The target was a DUF2249 domain-containing protein from Mycobacteriaceae: MSEAELDARVLPRSEKHKTIFATFAELAAGESFVLLNDHEPEPLRLEFEREHPGSYGWEDLERGAGRGALWRTRISRLSSTAVPWILTDTTTTGDGTARSS

The starting binder was an antibody Fv: VH: EVQLQESGPSLVKPSQTLSLTCSVTGDSITSNSWSWIRKFPGNKLEYMGYILYNGVTEYHPSLKSRISITRDTSKNQHYLQLSSVTTEDTATYYCANGPPGYWGEGTLVTVSA VL: DIVLTQSPATLSVTPGDSVSLSCRASQSIIIKLHWYQQKSHESPRLLIKYAKTLESGIPSRFSGSGSGTDFTLSINSVETEDFGMYFCQQSSNYPWTFGGGTKLEIK

A model of the two together, with the target as the first chain:
């Protein structure tokens, strides 16, 4: 059983953003999909950070080597909206942690 | 208005290469992705492969050894070649954008001695 | 390969009836399910994309629902022009696949 994909390269420009976010919205907690893209999706990641802070996961699976190369990114819906219960990759608690909520 | 039209021979002999053209009007083929789909007798549909706006292709694994999808951006056309055909390749062949997308009218290709 | 199972194979209805057509995927495709209509002697026409989005120019009596593995195409008050074949298609994982179709025919 393979992980669900969304190939943005076949989508019209006007459909990309809404389809990506609609796909994310329908993920169950802990579920993910792999976005296929032809460029680095950093602007998209920044939008996810703005719209879903603390509730999305982002993992580079394949980074393209130039214009038009394949980029693969795993985008996840995190299983909890309760941020205090989610362990980070670092278990070290820092007094200067940026989490102000 | 984007329109797609398939053209090519309607009868091909076994072991020959099937060659079809998709002519696109109303948009540039460099602004979209383009696909070939076929419908067998009995209404079974098969997605054969696609070519992206930048020329990258992907093919159905069962066809990979004998399929080629190419394009000519100056003619706004893309092409299907399927080598070593048999009677099992008899189908209506469509070109389309996407998926999802709009389909051409389709062209019936019969493979027969 | 992801298998799409459409049911029923045939629906016989009278114009004015409302109907639902089913498409089930062998694994989650989230929302990457599209619906096409193909009438006799015509090419397929896109009706619904991404499970629920009505394509421009398609009558509002058509609607789509579902996500994950279970999807439904609904037609409120079937019109005589709606009779024909309906196919679902997934674009989640390559190779992209089609369902076997549902024939909508007049009773």
């Amino acid at each position: 059983m393979s992980e669900a994909e969304l190939d943005a390269r076949v989508l019209p420009r006007s459909e990309k953003h809404k389809t990506i976010f609609a796909t994310f919205a329908e993920l169950a907690a802990g579920e993910s999909f792999v976005l296929l893209n032809d460029h680095e999706p950093e602007p998209l990641r920044l939008e996810f950070e703005r719209e879903h802070p603390g509730s999305y996961g982002w993992e580079d699976l394949e980074r393209g080597a130039g214009r038009g190369a394949l980029w693969r990114t795993r985008i996840s819906r995190l299983s909890s909206t309760a941020v205090p219960w989610i362990l980070t990759d670092t278990t070290t608690t820092g007094d200067g942690t940026a989490r102000s909520s | 208005e984007v329109q797609l039209q398939e053209s090519g021979p309607s009868l091909v002999k076994p072991s020959q290469t099937l060659s079809l053209t998709c002519s696109v009007t109303g948009d540039s083929i460099t602004s979209n992705s383009w696909s070939w789909i076929r419908k067998f007798p009995g209404n079974k549909l098969e997605y054969m492969g696609y070519i992206l706006y930048n020329g990258v292709t992907e093919y159905h694994p069962s066809l990979k050894s004998r399929i080629s999808i190419t394009r000519d951006t100056s003619k706004n056309q893309h092409y299907l070649q399927l080598s070593s055909v048999t009677t099992e390749d008899t189908a209506t062949y469509y070109c389309a954008n996407g998926p999802p997308g709009y389909w051409g009218e389709g062209t019936l290709v019969t493979v027969s001695a | 390969d992801i298998v799409l199972t459409q049911s029923p194979a045939t629906l016989s209805v009278t114009p004015g009836d409302s109907v639902s057509l089913s498409c089930r995927a062998s694994q989650s495709i989230i929302i990457k399910l599209h619906w096409y209509q193909q009438k006799s002697h015509e090419s397929p026409r896109l009706l619904i994309k991404y499970a629920k989005t009505l394509e421009s120019g398609i009558p509002s009596r058509f609607s789509g629902s579902g996500s994950g593995t279970d999807f439904t195409l609904s037609i409120n008050s079937v019109e005589t022009e709606d009779f024909g074949m309906y196919f679902c298609q997934q674009s989640s994982n390559y190779p992209w696949t089609f369902g076997g179709g549902t024939k909508l025919e007049i009773k």

Each chain is numbered sequentially. H: and L: mark the binder's heavy and light chains, and target residues have no prefix. All structures and effects on binding were computed rather than measured.

The site combined a strand with neighbouring helices. In CDR-L3, L:S92 paired backbone to backbone with strand residue E5. In CDR-L1, L:I30 lay against A4, T23, E26, L27 and F33. Salt bridges joined L:K49 to E15 and L:K52 to E26, while the heavy chain met R9, V10 and D38.

## Candidate 1

Set against the starting design, the first reference, the H:N32K, L:I31L and L:N93S variant was predicted to bind far worse. L:I31 had rested on helix residues A22, T23 and E26, L:N93 had hydrogen-bonded to S2 and the E3 backbone, and H:N32 had lacked steady contact. The variant could not be placed reliably, leaving the cause unresolved.

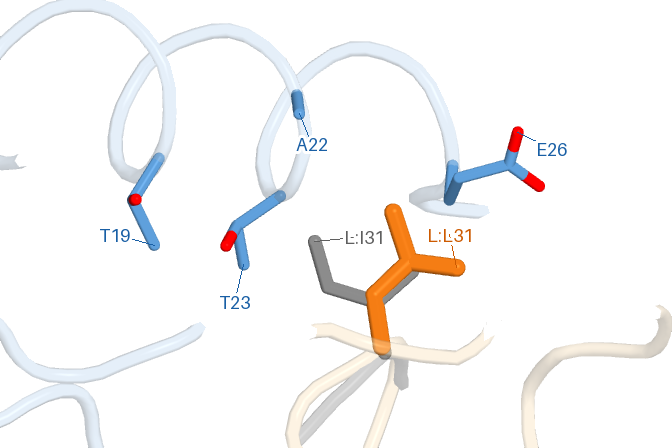
L:I31L is overlaid on the earlier pose, with the old side chain gray, the new orange, and target residues T19, A22, T23 and E26 blue. Each close-up shows one of several predicted models, with close polar atoms joined by dashes; a bond that most other predictions lack is treated as absent in the text.

## Candidate 2

H:L52N with H:Y53W appeared to leave predicted affinity much lower. In CDR-H2, leucine had covered R9 and V10, and tyrosine had hydrogen-bonded to D38. Both replacements only grazed the target, suggesting that lost packing, the lost bond or both were costly.

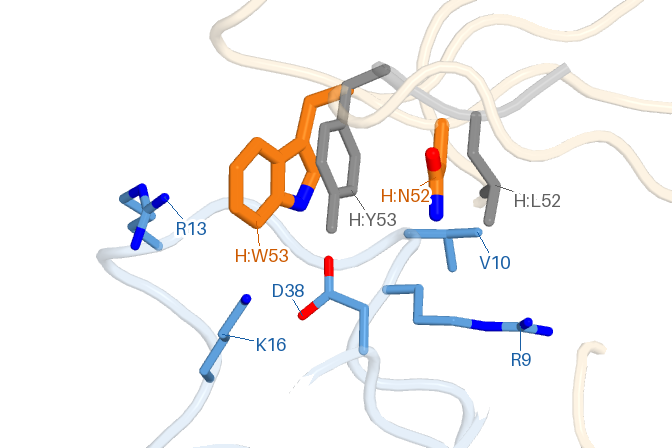
H:L52N and H:Y53W are shown with R9, V10, K16 and D38.

## Candidate 3

The binder received H:P99L and H:P100L, and predicted binding improved. In CDR-H3, H:P99 had only brushed V10, whereas leucine reached V10, L11 and P12. Neither residue at H:100 made steady contact, and L:Y94 gained a hydrogen bond to D7. Covering the nonpolar patch plausibly helped, although removing two prolines may also have relaxed the loop. This became the reference.

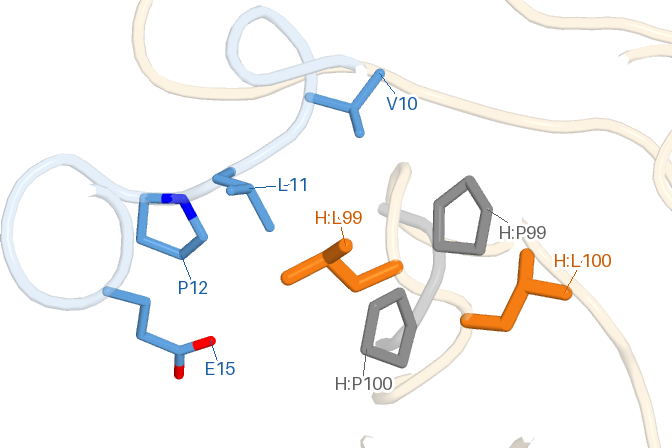
H:P99L and H:P100L are shown with V10, L11 and P12.

## Candidate 4

With L:Q27A and L:N93R, binding was expected to be far looser than the reference's. Alanine gave up glutamine's hydrogen bonds to S2 and most of its contact with M1. Arginine lay along S2 to A4, bonding to the backbone of S2 instead of E3. The pose shifted, and the loss of bonds from L:S92 to E5 and L:Y94 to D7 may have added to the cost.

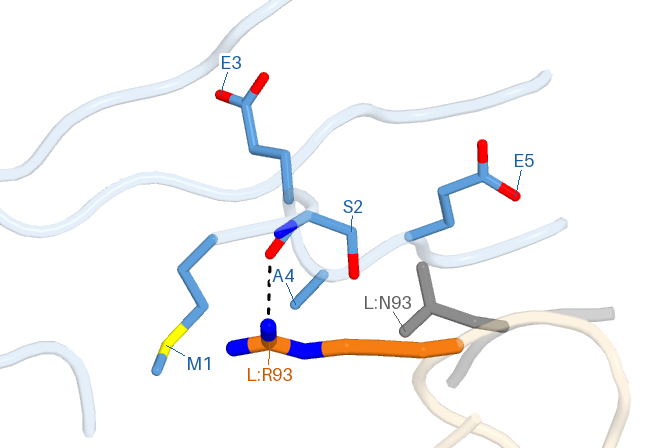
L:N93R is shown with target residues M1 to E5.

## Candidate 5

Engineered into the reference, H:L52Q and L:K49R greatly loosened modelled binding. Glutamine kept leucine's contact with R9, but arginine at framework position L:49 lost the salt bridge to E15. Positive charge alone thus seemed insufficient for that pairing, though the glutamine may also have contributed to the decline.

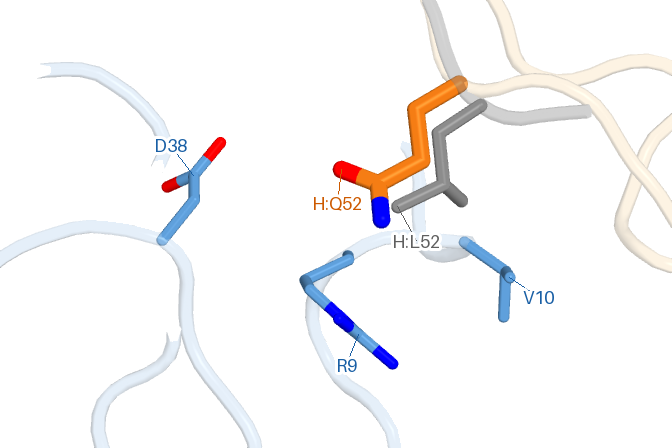
H:L52Q is shown with R9, V10 and D38.

## Candidate 6

For H:Y53F with L:Y50P, the computed verdict was strongly destabilizing for binding. Phenylalanine lacked the hydroxyl needed to bond with D38. In CDR-L2, proline lost the tyrosine's contact with T19 and may have distorted the loop. Either change could have accounted for the result.

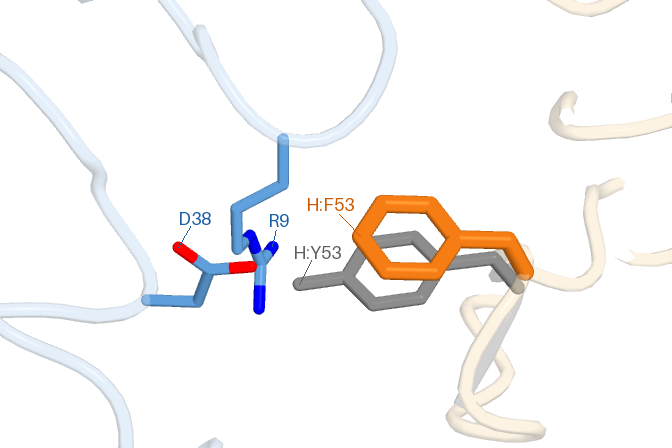
H:Y53F is shown with R9 and D38.

## Candidate 7

Compared with the reference, the H:N54D and L:S28D variant was far inferior in predicted binding. H:N54 had skimmed G68, and L:S28 had hydrogen-bonded to E31. An aspartate beside E31 might have been repelled, but no dependable pose emerged to support this.

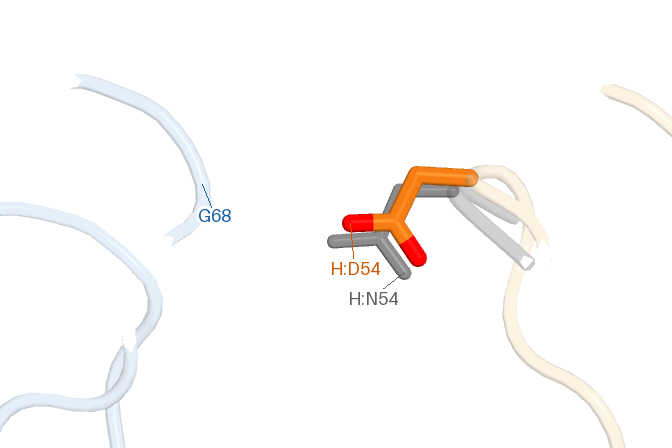
H:N54D is overlaid on the earlier pose beside G68.

## Candidate 8

L:Q27M, L:I31N and L:N93K seemed to leave predicted affinity about where it was. The hydrogen bonds from L:27 and L:93 to S2 and E3 disappeared, and L:N31 kept only E26 of the isoleucine's three partners. L:K93, however, formed a salt bridge with E5, and L:K32 turned from E5 to T23. Gains may have balanced losses, and the reference was retained.

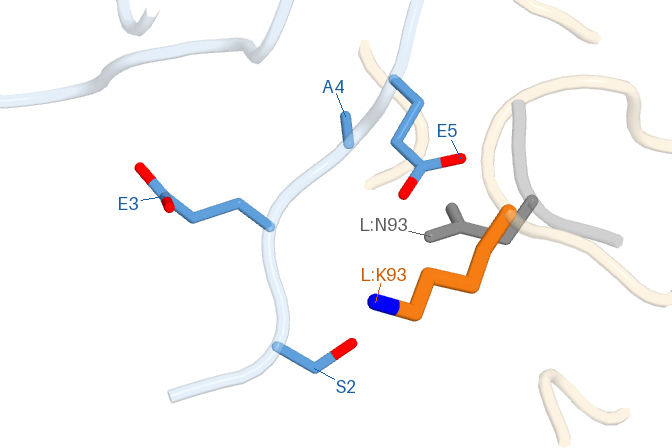
L:N93K is shown with target residues S2 to E5.

## Candidate 9

The binder was changed by L:Y50L, L:S92Y and L:Y94R, and severe impairment of modelled binding followed. The original residues had engaged T19, the E5 backbone and D7, respectively. Tyrosine at L:92 might have crowded the strand pairing, but the variant's placement was too uncertain to tell.

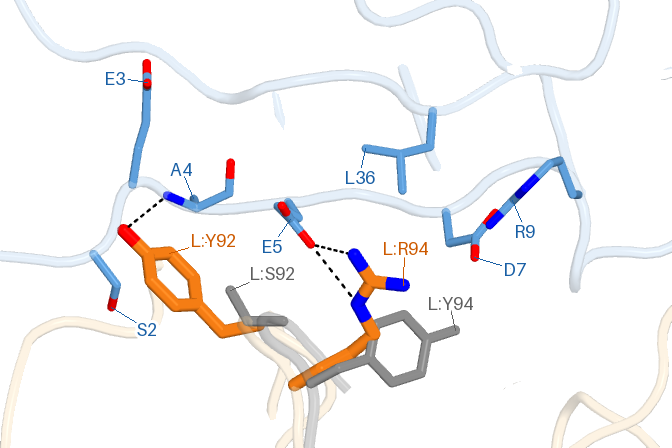
L:S92Y and L:Y94R are shown with S2 to E5, D7 and R9.

## Candidate 10

H:Y50W with L:S28N was predicted to give a much looser complex. H:Y50 had hydrogen-bonded to D7 and R9, and L:S28 to E31. Both replacements were larger and lacked a hydroxyl, which may have disrupted those bonds. No reliable binding arrangement was found.

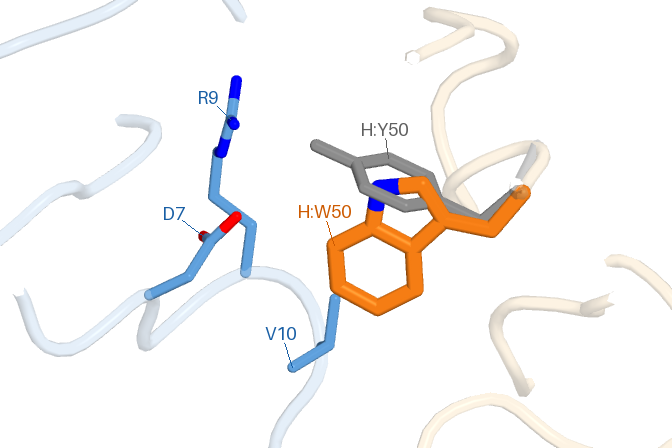
H:Y50W is overlaid on the earlier pose with D7, R9 and V10.

## Candidate 11

Built into the reference, H:S33Y, H:G98P and L:S91G tightened predicted binding. In CDR-H1, tyrosine settled against V10, which serine had scarcely reached. The other two new residues made no steady contact but could have reshaped their loops. Elsewhere, H:Y53 gained packing against R9, L:I30 against F33 and L:Y50 against L11, while H:L99 left L11 and P12. Better nonpolar coverage was a plausible explanation, and all three substitutions were carried forward.

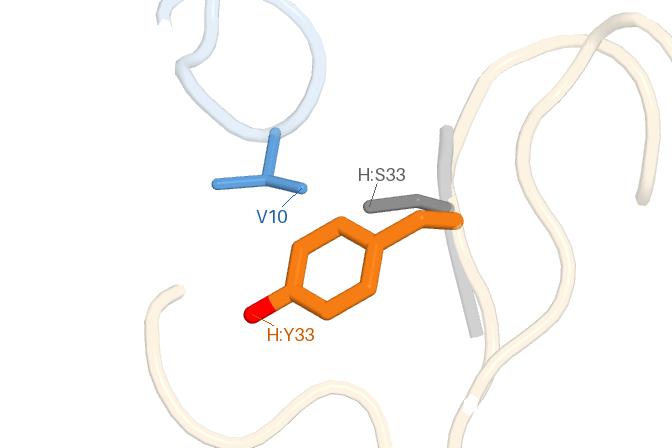
H:S33Y is shown with V10.

## Candidate 12

The pair L:S92R and L:W96L was computed to destabilize binding severely. Serine had bonded to the E5 backbone, and tryptophan had leaned on V10. Added bulk at the strand or reduced cover over V10 could have been responsible, though the new contacts could not be established.

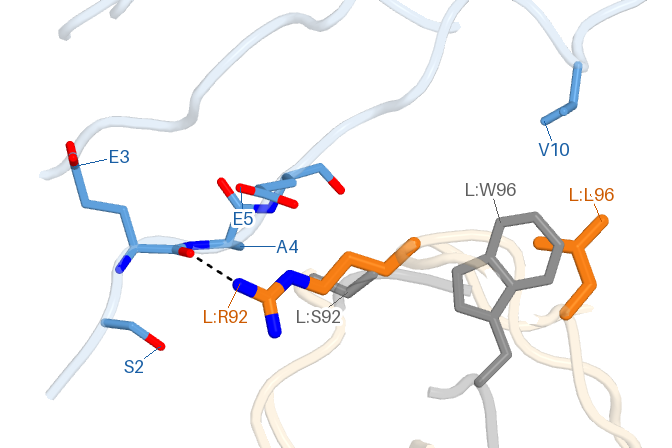
L:S92R and L:W96L are shown with S2 to E5 and V10.

## Candidate 13

Against the reference, the L:S28G and L:K49Y variant showed inferior predicted binding. Position L:28 remained in marginal contact with A4, while tyrosine merely brushed E15 and K18. As with arginine at L:49, the E15 salt bridge disappeared, making its loss a likely contributor.

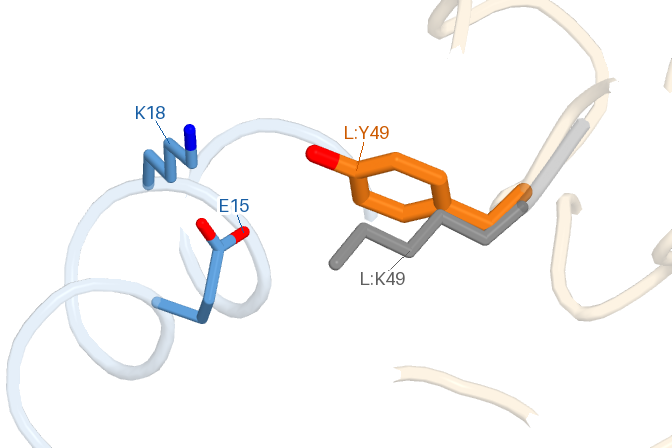
L:K49Y is shown with E15 and K18.

## Candidate 14

H:Y33M, H:L100P and L:I31V appeared to leave computed affinity far lower. In the reference, H:Y33 covered V10, H:L100 now met P12, and L:I31 lay on the helix. Trimming all three may have removed too much packing, but no trustworthy pose was available to check.

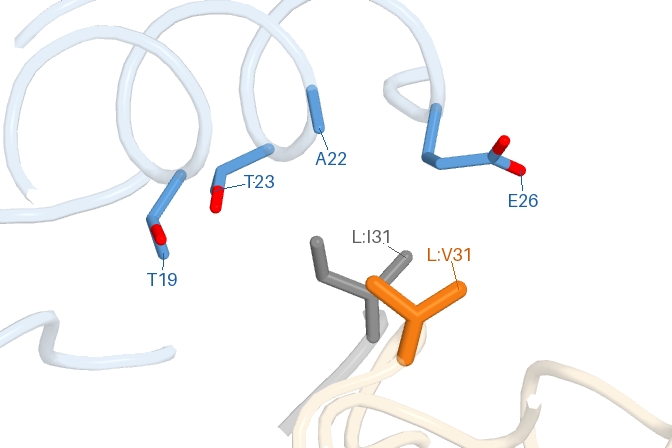
L:I31V is shown with T19, A22, T23 and E26.

## Candidate 15

L:I30L and L:K32F were introduced, and enhanced binding was predicted. Leucine kept only A4 and L27 of the isoleucine's partners, but phenylalanine spread across A4, E5, L6 and T23, where lysine had met only L6. The backbone pairing of L:S92 with E5 returned and H:Y50 bonded to D7, while L:S67 lost E26. The ring probably suited the largely nonpolar surface between strand and helix, although its effect was not isolated. Both substitutions were kept.

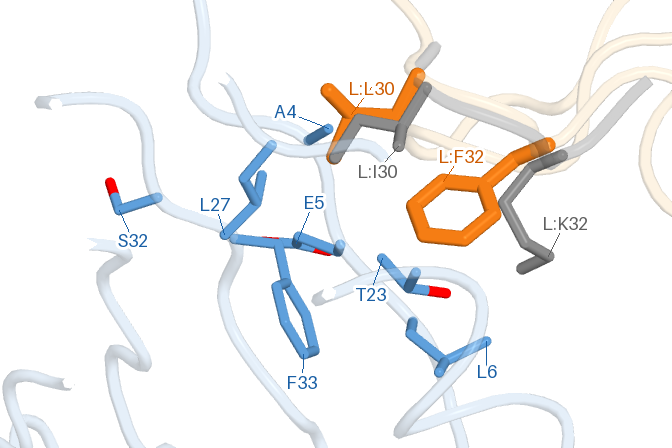
L:I30L and L:K32F are shown with A4, E5, L6, T23, L27 and F33.

## The resulting design

Candidate 15 was the best overall, with predicted binding far better than the start: VH: EVQLQESGPSLVKPSQTLSLTCSVTGDSITSNYWSWIRKFPGNKLEYMGYILYNGVTEYHPSLKSRISITRDTSKNQHYLQLSSVTTEDTATYYCANPLLGYWGEGTLVTVSA VL: DIVLTQSPATLSVTPGDSVSLSCRASQSILIFLHWYQQKSHESPRLLIKYAKTLESGIPSRFSGSGSGTDFTLSINSVETEDFGMYFCQQGSNYPWTFGGGTKLEIK

It carried H:S33Y, H:G98P, H:P99L, H:P100L, L:I30L, L:K32F and L:S91G, and its interface was modelled with confidence.

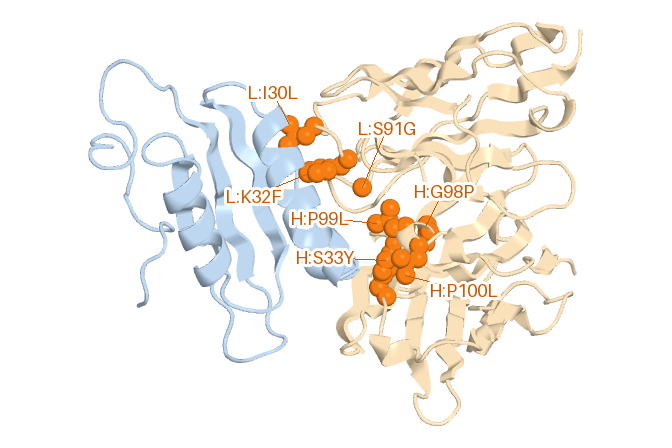
The final complex is shown with the target pale blue, the binder pale orange and the substituted side chains as orange spheres.

The predictions favored nonpolar coverage of two target surfaces. Around V10, L11 and P12, this came from aromatic H:Y33, L:W96 and L:Y50 and aliphatic H:L100, with H:L52 beside R9. Between strand and helix, it came from aliphatic L:L30 and L:I31 and aromatic L:F32.

They also favored keeping the surrounding polar contacts: lysines at L:49 and L:52 for E15 and E26, tyrosines at H:50 and H:53 for D7 and D38, and a small serine at L:92 paired with the E5 backbone. L:Q27 and L:N93 held the target's N-terminus, although one combination replaced them and L:I31 without evident predicted cost.

Disfavored candidates included those with bulky residues at L:92, polar residues at H:52, or replacements for L:S28, L:K49, L:Y50 or H:Y53. Because every candidate combined substitutions, these preferences remained inferences about individual positions.